Side-chain changes in a minibinder against a YlxP-like protein

The target is a YlxP-like protein from Bacillota, possibly a single domain of it. Its site is a largely hydrophobic surface of beta strands, bordered by loops and polar side chains.

Target sequence: MRVGILTVELFLGEAGSLKDKRRHLKSLLTRLRNRYNVSVAEVDHQGNWQRATLAVAVVSNRTAHVDESLREVVNFIAAQTALEIIGHRTEVL

Starting 70-residue binder: GLSPAEEAREAFVRSVARRLSRLEGEEIVDEEFRRAGIGPRRYRLRRRLVRRKERLLLEENKRRLRRLFE

Predicted complex (target, then binder):
Amino acid sequence: MRVGILTVELFLGEAGSLKDKRRHLKSLLTRLRNRYNVSVAEVDHQGNWQRATLAVAVVSNRTAHVDESLREVVNFIAAQTALEIIGHRTEVL
Amino acid sequence: GLSPAEEAREAFVRSVARRLSRLEGEEIVDEEFRRAGIGPRRYRLRRRLVRRKERLLLEENKRRLRRLFE
């Protein structure tokens, strides 16, 4: 059990264009990678300026570290003012 | 071709698989060192062996991770 995968569904109700959405997401993804040492990508809804699906992965030999890191990632995303989490799930491998 | 979503998922899979393969390779080599009585300060040897294990594990770990998106 060495990989935690978090999938997050986002709503960007205040985005006015696809360019606007991409700017917000690029900033978010860069901060996540730098702050939490995770793999992260937008994996669905790339053409929808009000929706995004993110995948986040933590790889570690410590189960507690995986759980803690993903919880911190969810909290960080939830604190962003330009988007809302409309659902998320976690899988462990 | 692949859609933008499929390309992003494949790039994500590669990134995660690389990290997982590194971790697994380190565990294998560290156990091999323990059994052989090789001390933990042989850093250059350890890194070389871990990279070899990582390469061997990468394709299987990509296959495992792709199942998340099926």

All structures and effects on binding described here come from computational prediction, and none from laboratory measurement.

The binder's first helix lies along the site, with Arg9 by the target's Val43, Phe12 and Val16 by its Ala57, and Arg19, Leu20 and Leu23 by its Val59. From the second helix, Leu68 meets target Ile5 and Leu93. Each design makes one change to the parent, the best binder so far, and is compared with it.

The first change, L65D, is predicted to destabilize the complex severely. Leu65, on the second helix, only grazes target Leu93, yet with aspartate the binder cannot be placed reliably. So light a contact explains little, though a charge may be costly beside a hydrophobic surface.

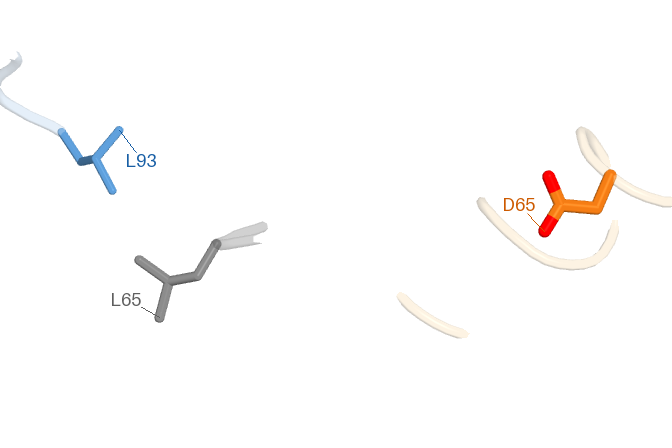
L65D is laid onto the parent's pose near target Leu93, with the old side chain gray, the new one orange and target residues blue. The close-ups each come from a single predicted structure, whose polar contacts are dashed; a bond that most other predictions lack is treated as absent in the text.

F12Y is predicted to destabilize the complex. Phe12 rests against target Ser39, Val40, Ala41, Ala55, Val56 and Ala57, and tyrosine keeps the same neighbours. The contacts show no cause, but the added hydroxyl may be poorly accommodated on this mostly nonpolar patch.

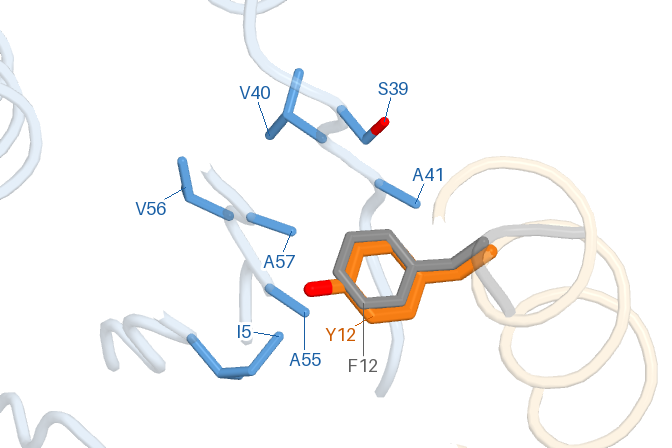
F12Y is shown with target Ile5, Ser39 to Ala41 and Ala55 to Ala57.

For V16Q, the prediction is strong destabilization. Val16 sits against target Ala57, whereas the glutamine design has no dependable docking position. A longer, polar side chain probably fits badly where helix meets strand.

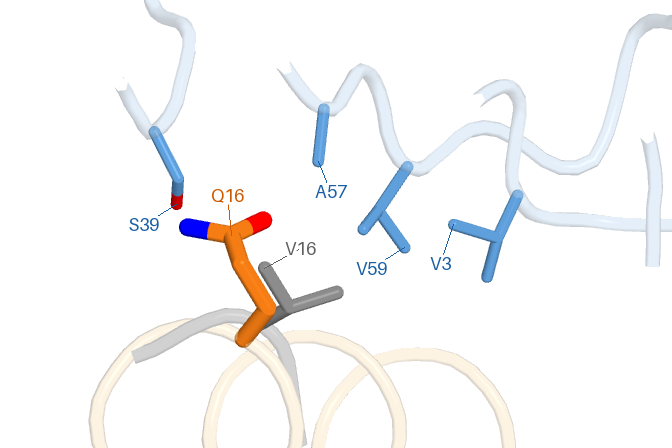
V16Q is laid onto the parent's pose beside target Val3, Ser39, Ala57 and Val59.

F12I is expected to destabilize the complex greatly. The parent's ring spans the target strands bearing Val40 and Val56, and with isoleucine the binder's placement becomes uncertain. Being hydrophobic is apparently not enough here.

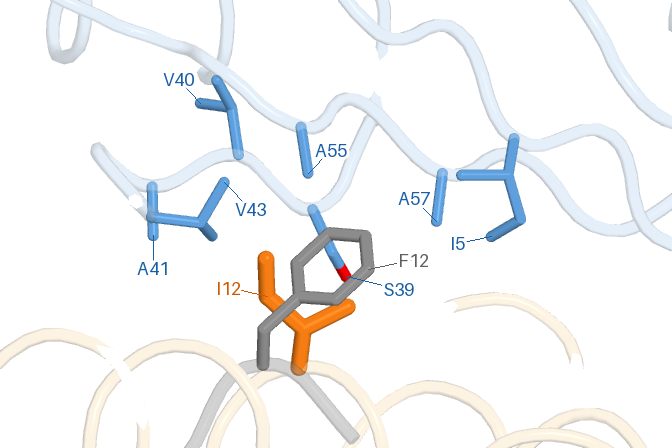
F12I appears among target residues including Ser39, Ala41, Ala55 and Ala57.

With F12V, the complex is again predicted to be far less stable, and no trustworthy arrangement emerges. Valine branches near the backbone like isoleucine and is smaller still, so it probably cannot cover the strands as the ring does.

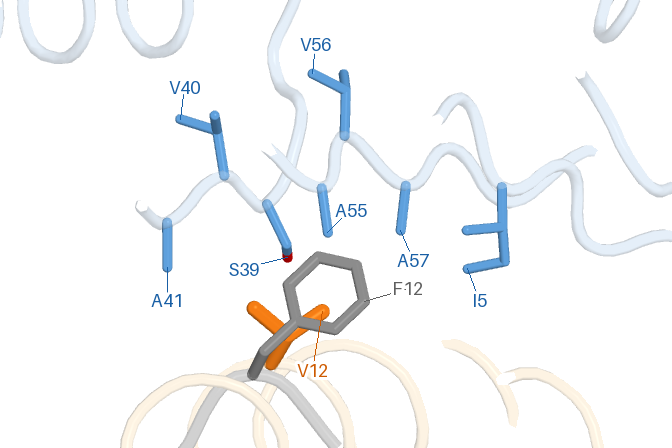
F12V is shown against target Ile5, Ser39 to Ala41 and Ala55 to Ala57.

V16M is predicted to destabilize the complex sharply. Valine's contact with target Ala57 gives way to an uncertain binding mode. Since nonpolar methionine fares like glutamine, excess length is a plausible problem for both.

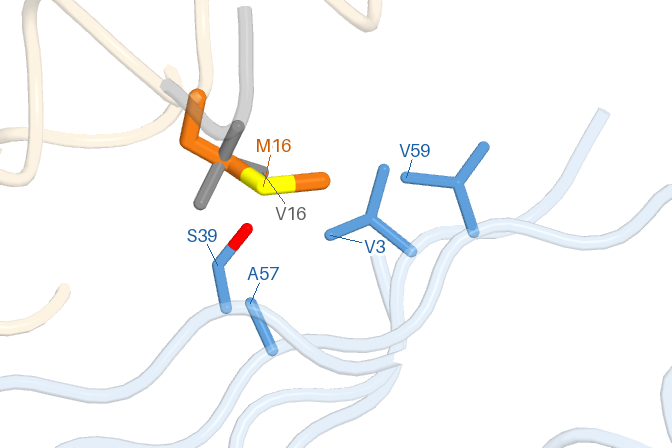
V16M is shown with target Val3, Ser39, Ala57 and Val59.

L56E is predicted to stabilize the complex, and this design becomes the parent. Neither leucine nor glutamate at this second-helix position touches the target consistently, so contacts do not explain the gain. Glutamate might suit the binder's own arginine-rich helix better.

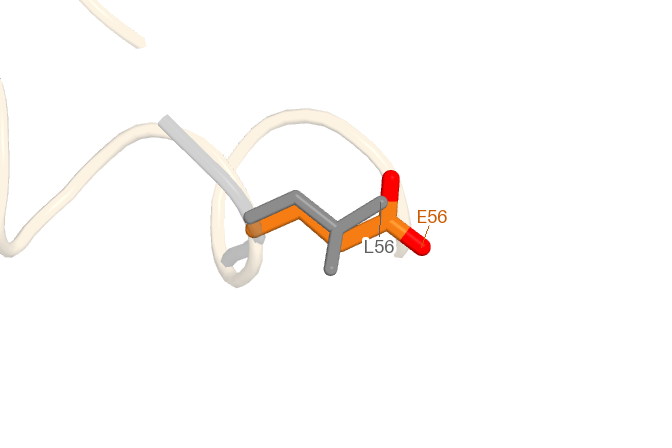
L56E is shown with no target residue near enough to draw.

F12M lowers the predicted stability of the complex. Methionine retains target Ser39 and Ala55 to Ala57 but gives up Val40 and Ala41. Hydrogen bonds from binder Ser15 to target Ser39 and from binder Arg19 to target Asn37 also disappear. A flexible chain seems to seat the helix less well than a flat ring.

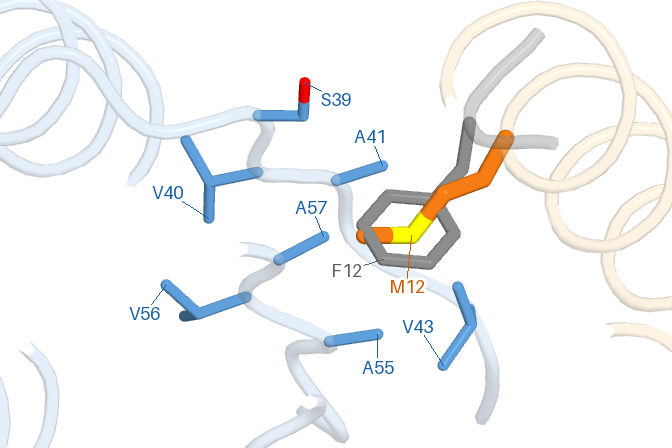
F12M appears with target Ser39 to Ala41, Val43 and Ala55 to Ala57.

A5Y, early in the first helix, is predicted to destabilize the complex. Alanine only brushes target Val43 and Gln46, while tyrosine presses against both and Asp44. However, binder Arg9 loses its hydrogen bond to the backbone of target Val43, which may cost more than the new packing returns.

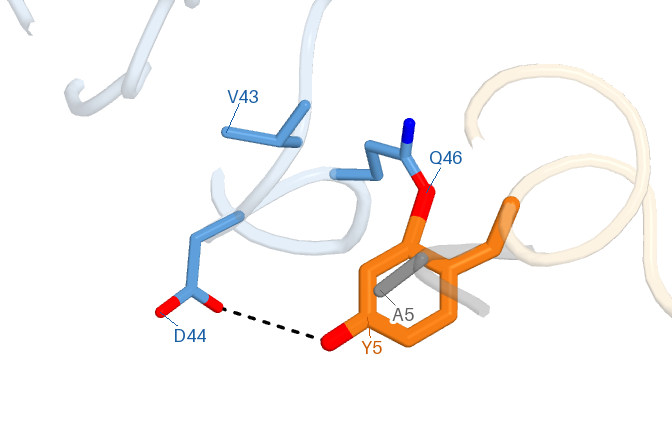
A5Y is shown beside target Val43, Asp44 and Gln46.

S15E is expected to stabilize the complex and is carried forward with L56E. Serine in this first-helix position already hydrogen-bonds to target Ser39, and glutamate both keeps that bond and packs against the residue. Binder Leu65 also settles onto target Leu93, although binder Arg19 loses a hydrogen bond to target Asn37 and binder Leu20 leaves target Val3. A carboxylate may be the better partner for the target's hydroxyl.

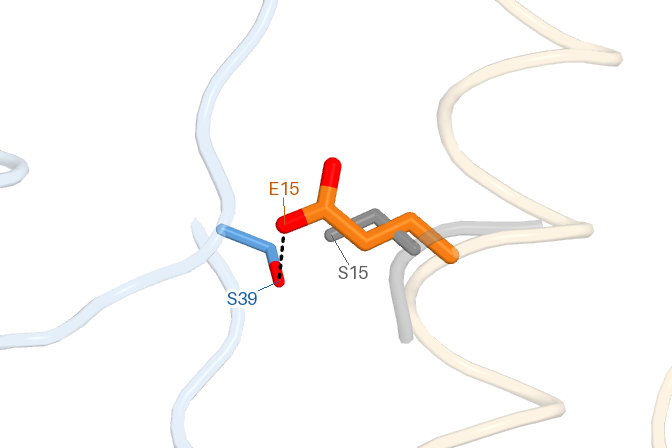
S15E is shown with target Ser39.

A large predicted destabilization follows from A8W. Ala8, on the first helix, lies just within reach of target Ala41, Glu42, Val43 and Gln46. Tryptophan leans on Gln46 alone, and the parent's salt bridge between binder Arg9 and target Asp44 is lost. As at position 5, bulk appears to disturb the nearby arginine.

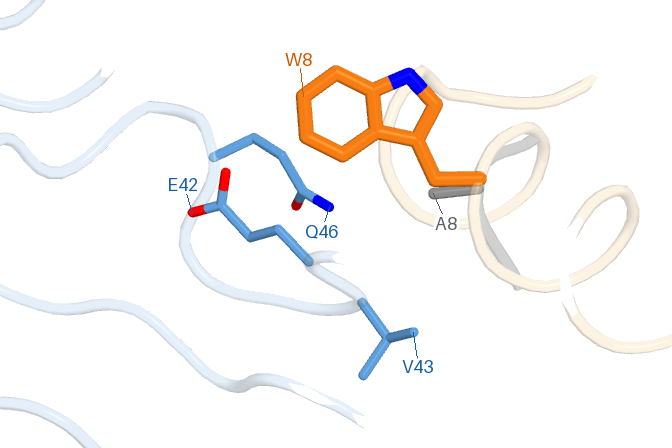
A8W appears beside target Glu42, Val43 and Gln46.

E15D leaves predicted stability about the same, so the parent keeps glutamate. Aspartate preserves the hydrogen bond to target Ser39 without the packing, suggesting that the carboxylate matters more than chain length.

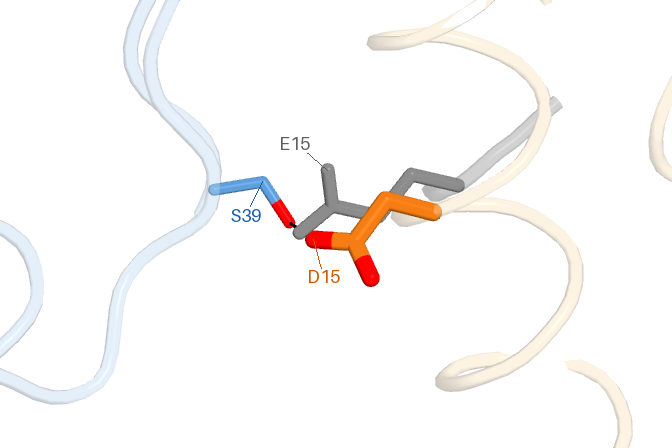
E15D is shown with target Ser39.

L23E is also predicted to be roughly neutral and is not retained. Leu23 touches target Arg2, Val59, Ser60 and Asn61, while glutamate touches Met1 and Val59. Neighbouring binder residues likewise trade target Arg2 for Met1, so this edge of the site seems to accept different arrangements.

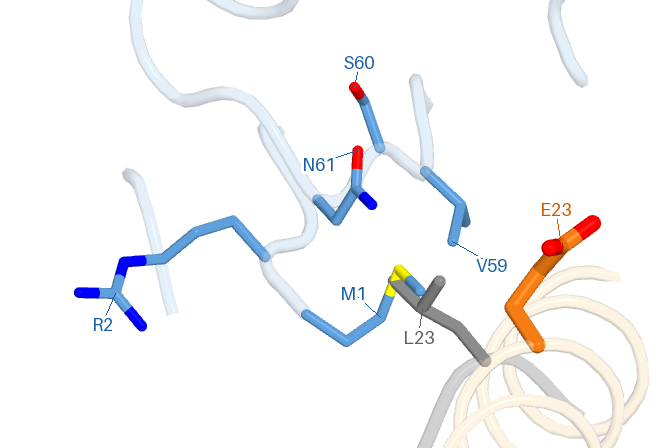
L23E is shown near target Met1, Arg2 and Val59 to Asn61.

L20I is predicted to destabilize the complex. Leu20 now rests on target Arg2, and isoleucine instead meets Met1, Val3 and Val59. Binder Leu65 loses target Leu93, and binder Glu27 loses its salt bridge to target Arg2. That bridge also vanishes in the neutral E15D and L23E designs, so the lost packing or isoleucine's branching is a likelier cause.

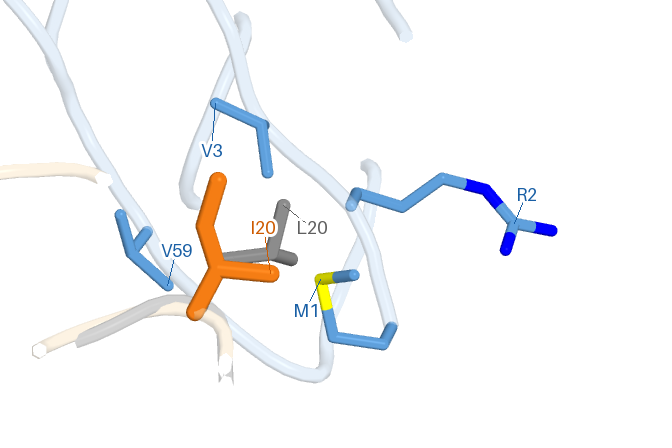
L20I appears with target Met1, Arg2, Val3 and Val59.

F12I, repeated on the parent carrying L56E and S15E, is again predicted to be strongly destabilizing. This time the binder can be placed, and isoleucine reaches target Ser39 to Ala41 but not Ala55 to Ala57. Methionine loses contact on the opposite side, which suggests that the ring's value lies in covering both strands.

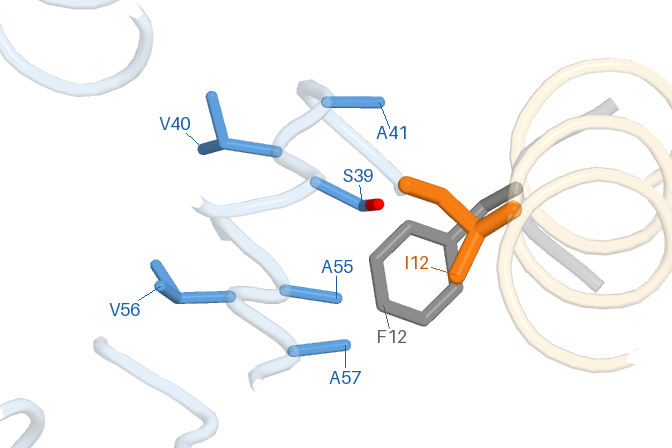
F12I is shown with target Ser39 to Ala41 and Ala55 to Ala57.

L68F makes little difference to predicted stability, and leucine stays. Both side chains lie against target Ile5 and Glu91, with phenylalanine adding Arg89. Leucine may already supply the packing that is useful here.

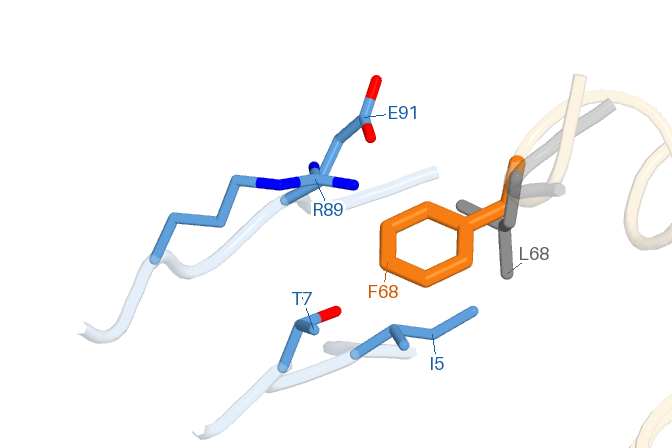
L68F is shown beside target Ile5, Thr7, Arg89 and Glu91.

R9D is predicted to destabilize the complex severely. Arg9 lies against target Val43, hydrogen-bonds to its backbone and pairs with target Asp44, whereas the aspartate design cannot be docked with confidence. The short acid lacks arginine's hydrogen-bond donors and probably repels Asp44.

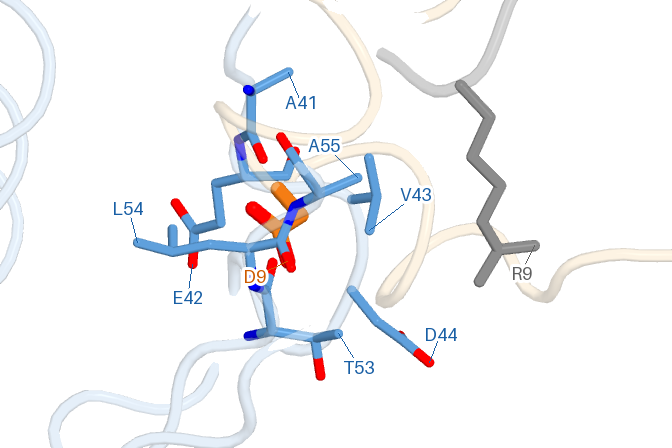
R9D is laid onto the parent's pose near target Ala41 to Asp44 and Thr53 to Ala55.

V16A brings a large loss of predicted stability. Valine's packing on target Ala57 dwindles to glancing contact with Ser39, Ala57 and Val59, and binder Arg19 loses its bond to the backbone of target Asn37 while gaining another to that residue. Alanine seems too small for a space where glutamine and methionine seem too long.

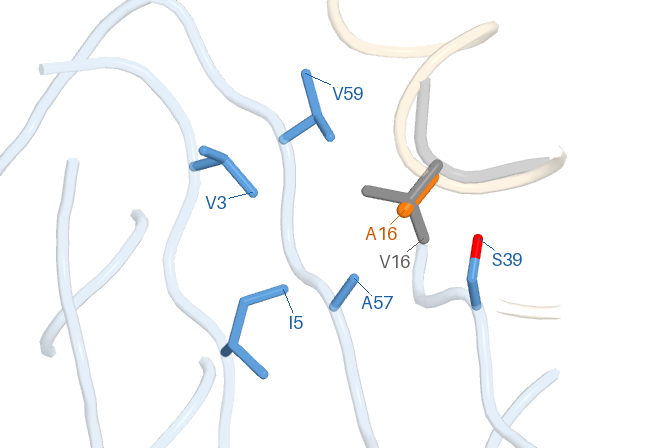
V16A appears among target Val3, Ile5, Ser39, Ala57 and Val59.

L20W is predicted to stabilize the complex and is kept. Where leucine touches target Arg2, tryptophan lies on Val3 and Leu93. Binder Leu65 also gains target Ile5 and binder Phe69 gains target Ala55, while binder Leu23 leaves target Arg2. The broad indole probably bridges hydrophobic strand residues that leucine and isoleucine cannot span.

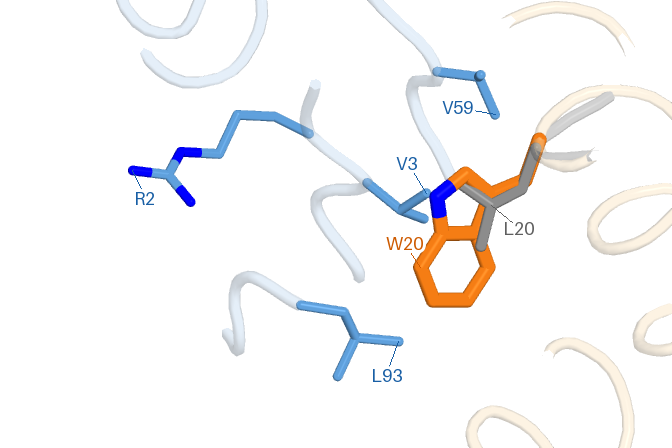
L20W is shown with target Arg2, Val3, Val59 and Leu93.

The best design overall combines S15E, L20W and L56E, and its complex is predicted to be far more stable than the starting one, with a confidently modelled interface.

Final binder: GLSPAEEAREAFVREVARRWSRLEGEEIVDEEFRRAGIGPRRYRLRRRLVRRKERELLEENKRRLRRLFE

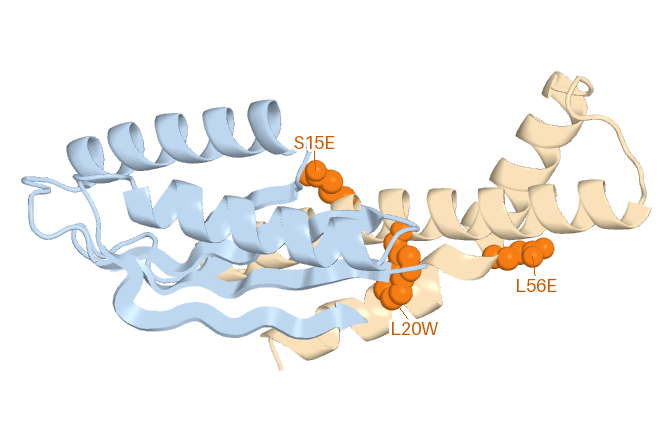
The final complex shows the target in pale blue and the binder in pale orange, with the S15E, L20W and L56E side chains as orange spheres.

The predictions favor a binder with closely fitted hydrophobic side chains on the target's strands. They favor phenylalanine at position 12 to span the target's Val40 and Val56 strands, valine at 16 against target Ala57, and tryptophan at 20 over target Val3 and Leu93. Around that centre they favor arginine at 9 for target Val43 and Asp44, an acid at 15 for target Ser39, and leucine at 65, along with glutamate at 56 away from the interface. Binder Arg19 bonds to target Asn37 and Ser39, though no design varies it.

Binder position 23 tolerates glutamate, and 68 tolerates phenylalanine. The predictions disfavor aliphatic side chains or an added hydroxyl at 12, longer or smaller residues at 16, isoleucine at 20, bulky aromatics at 5 and 8, and aspartate at 9 or 65.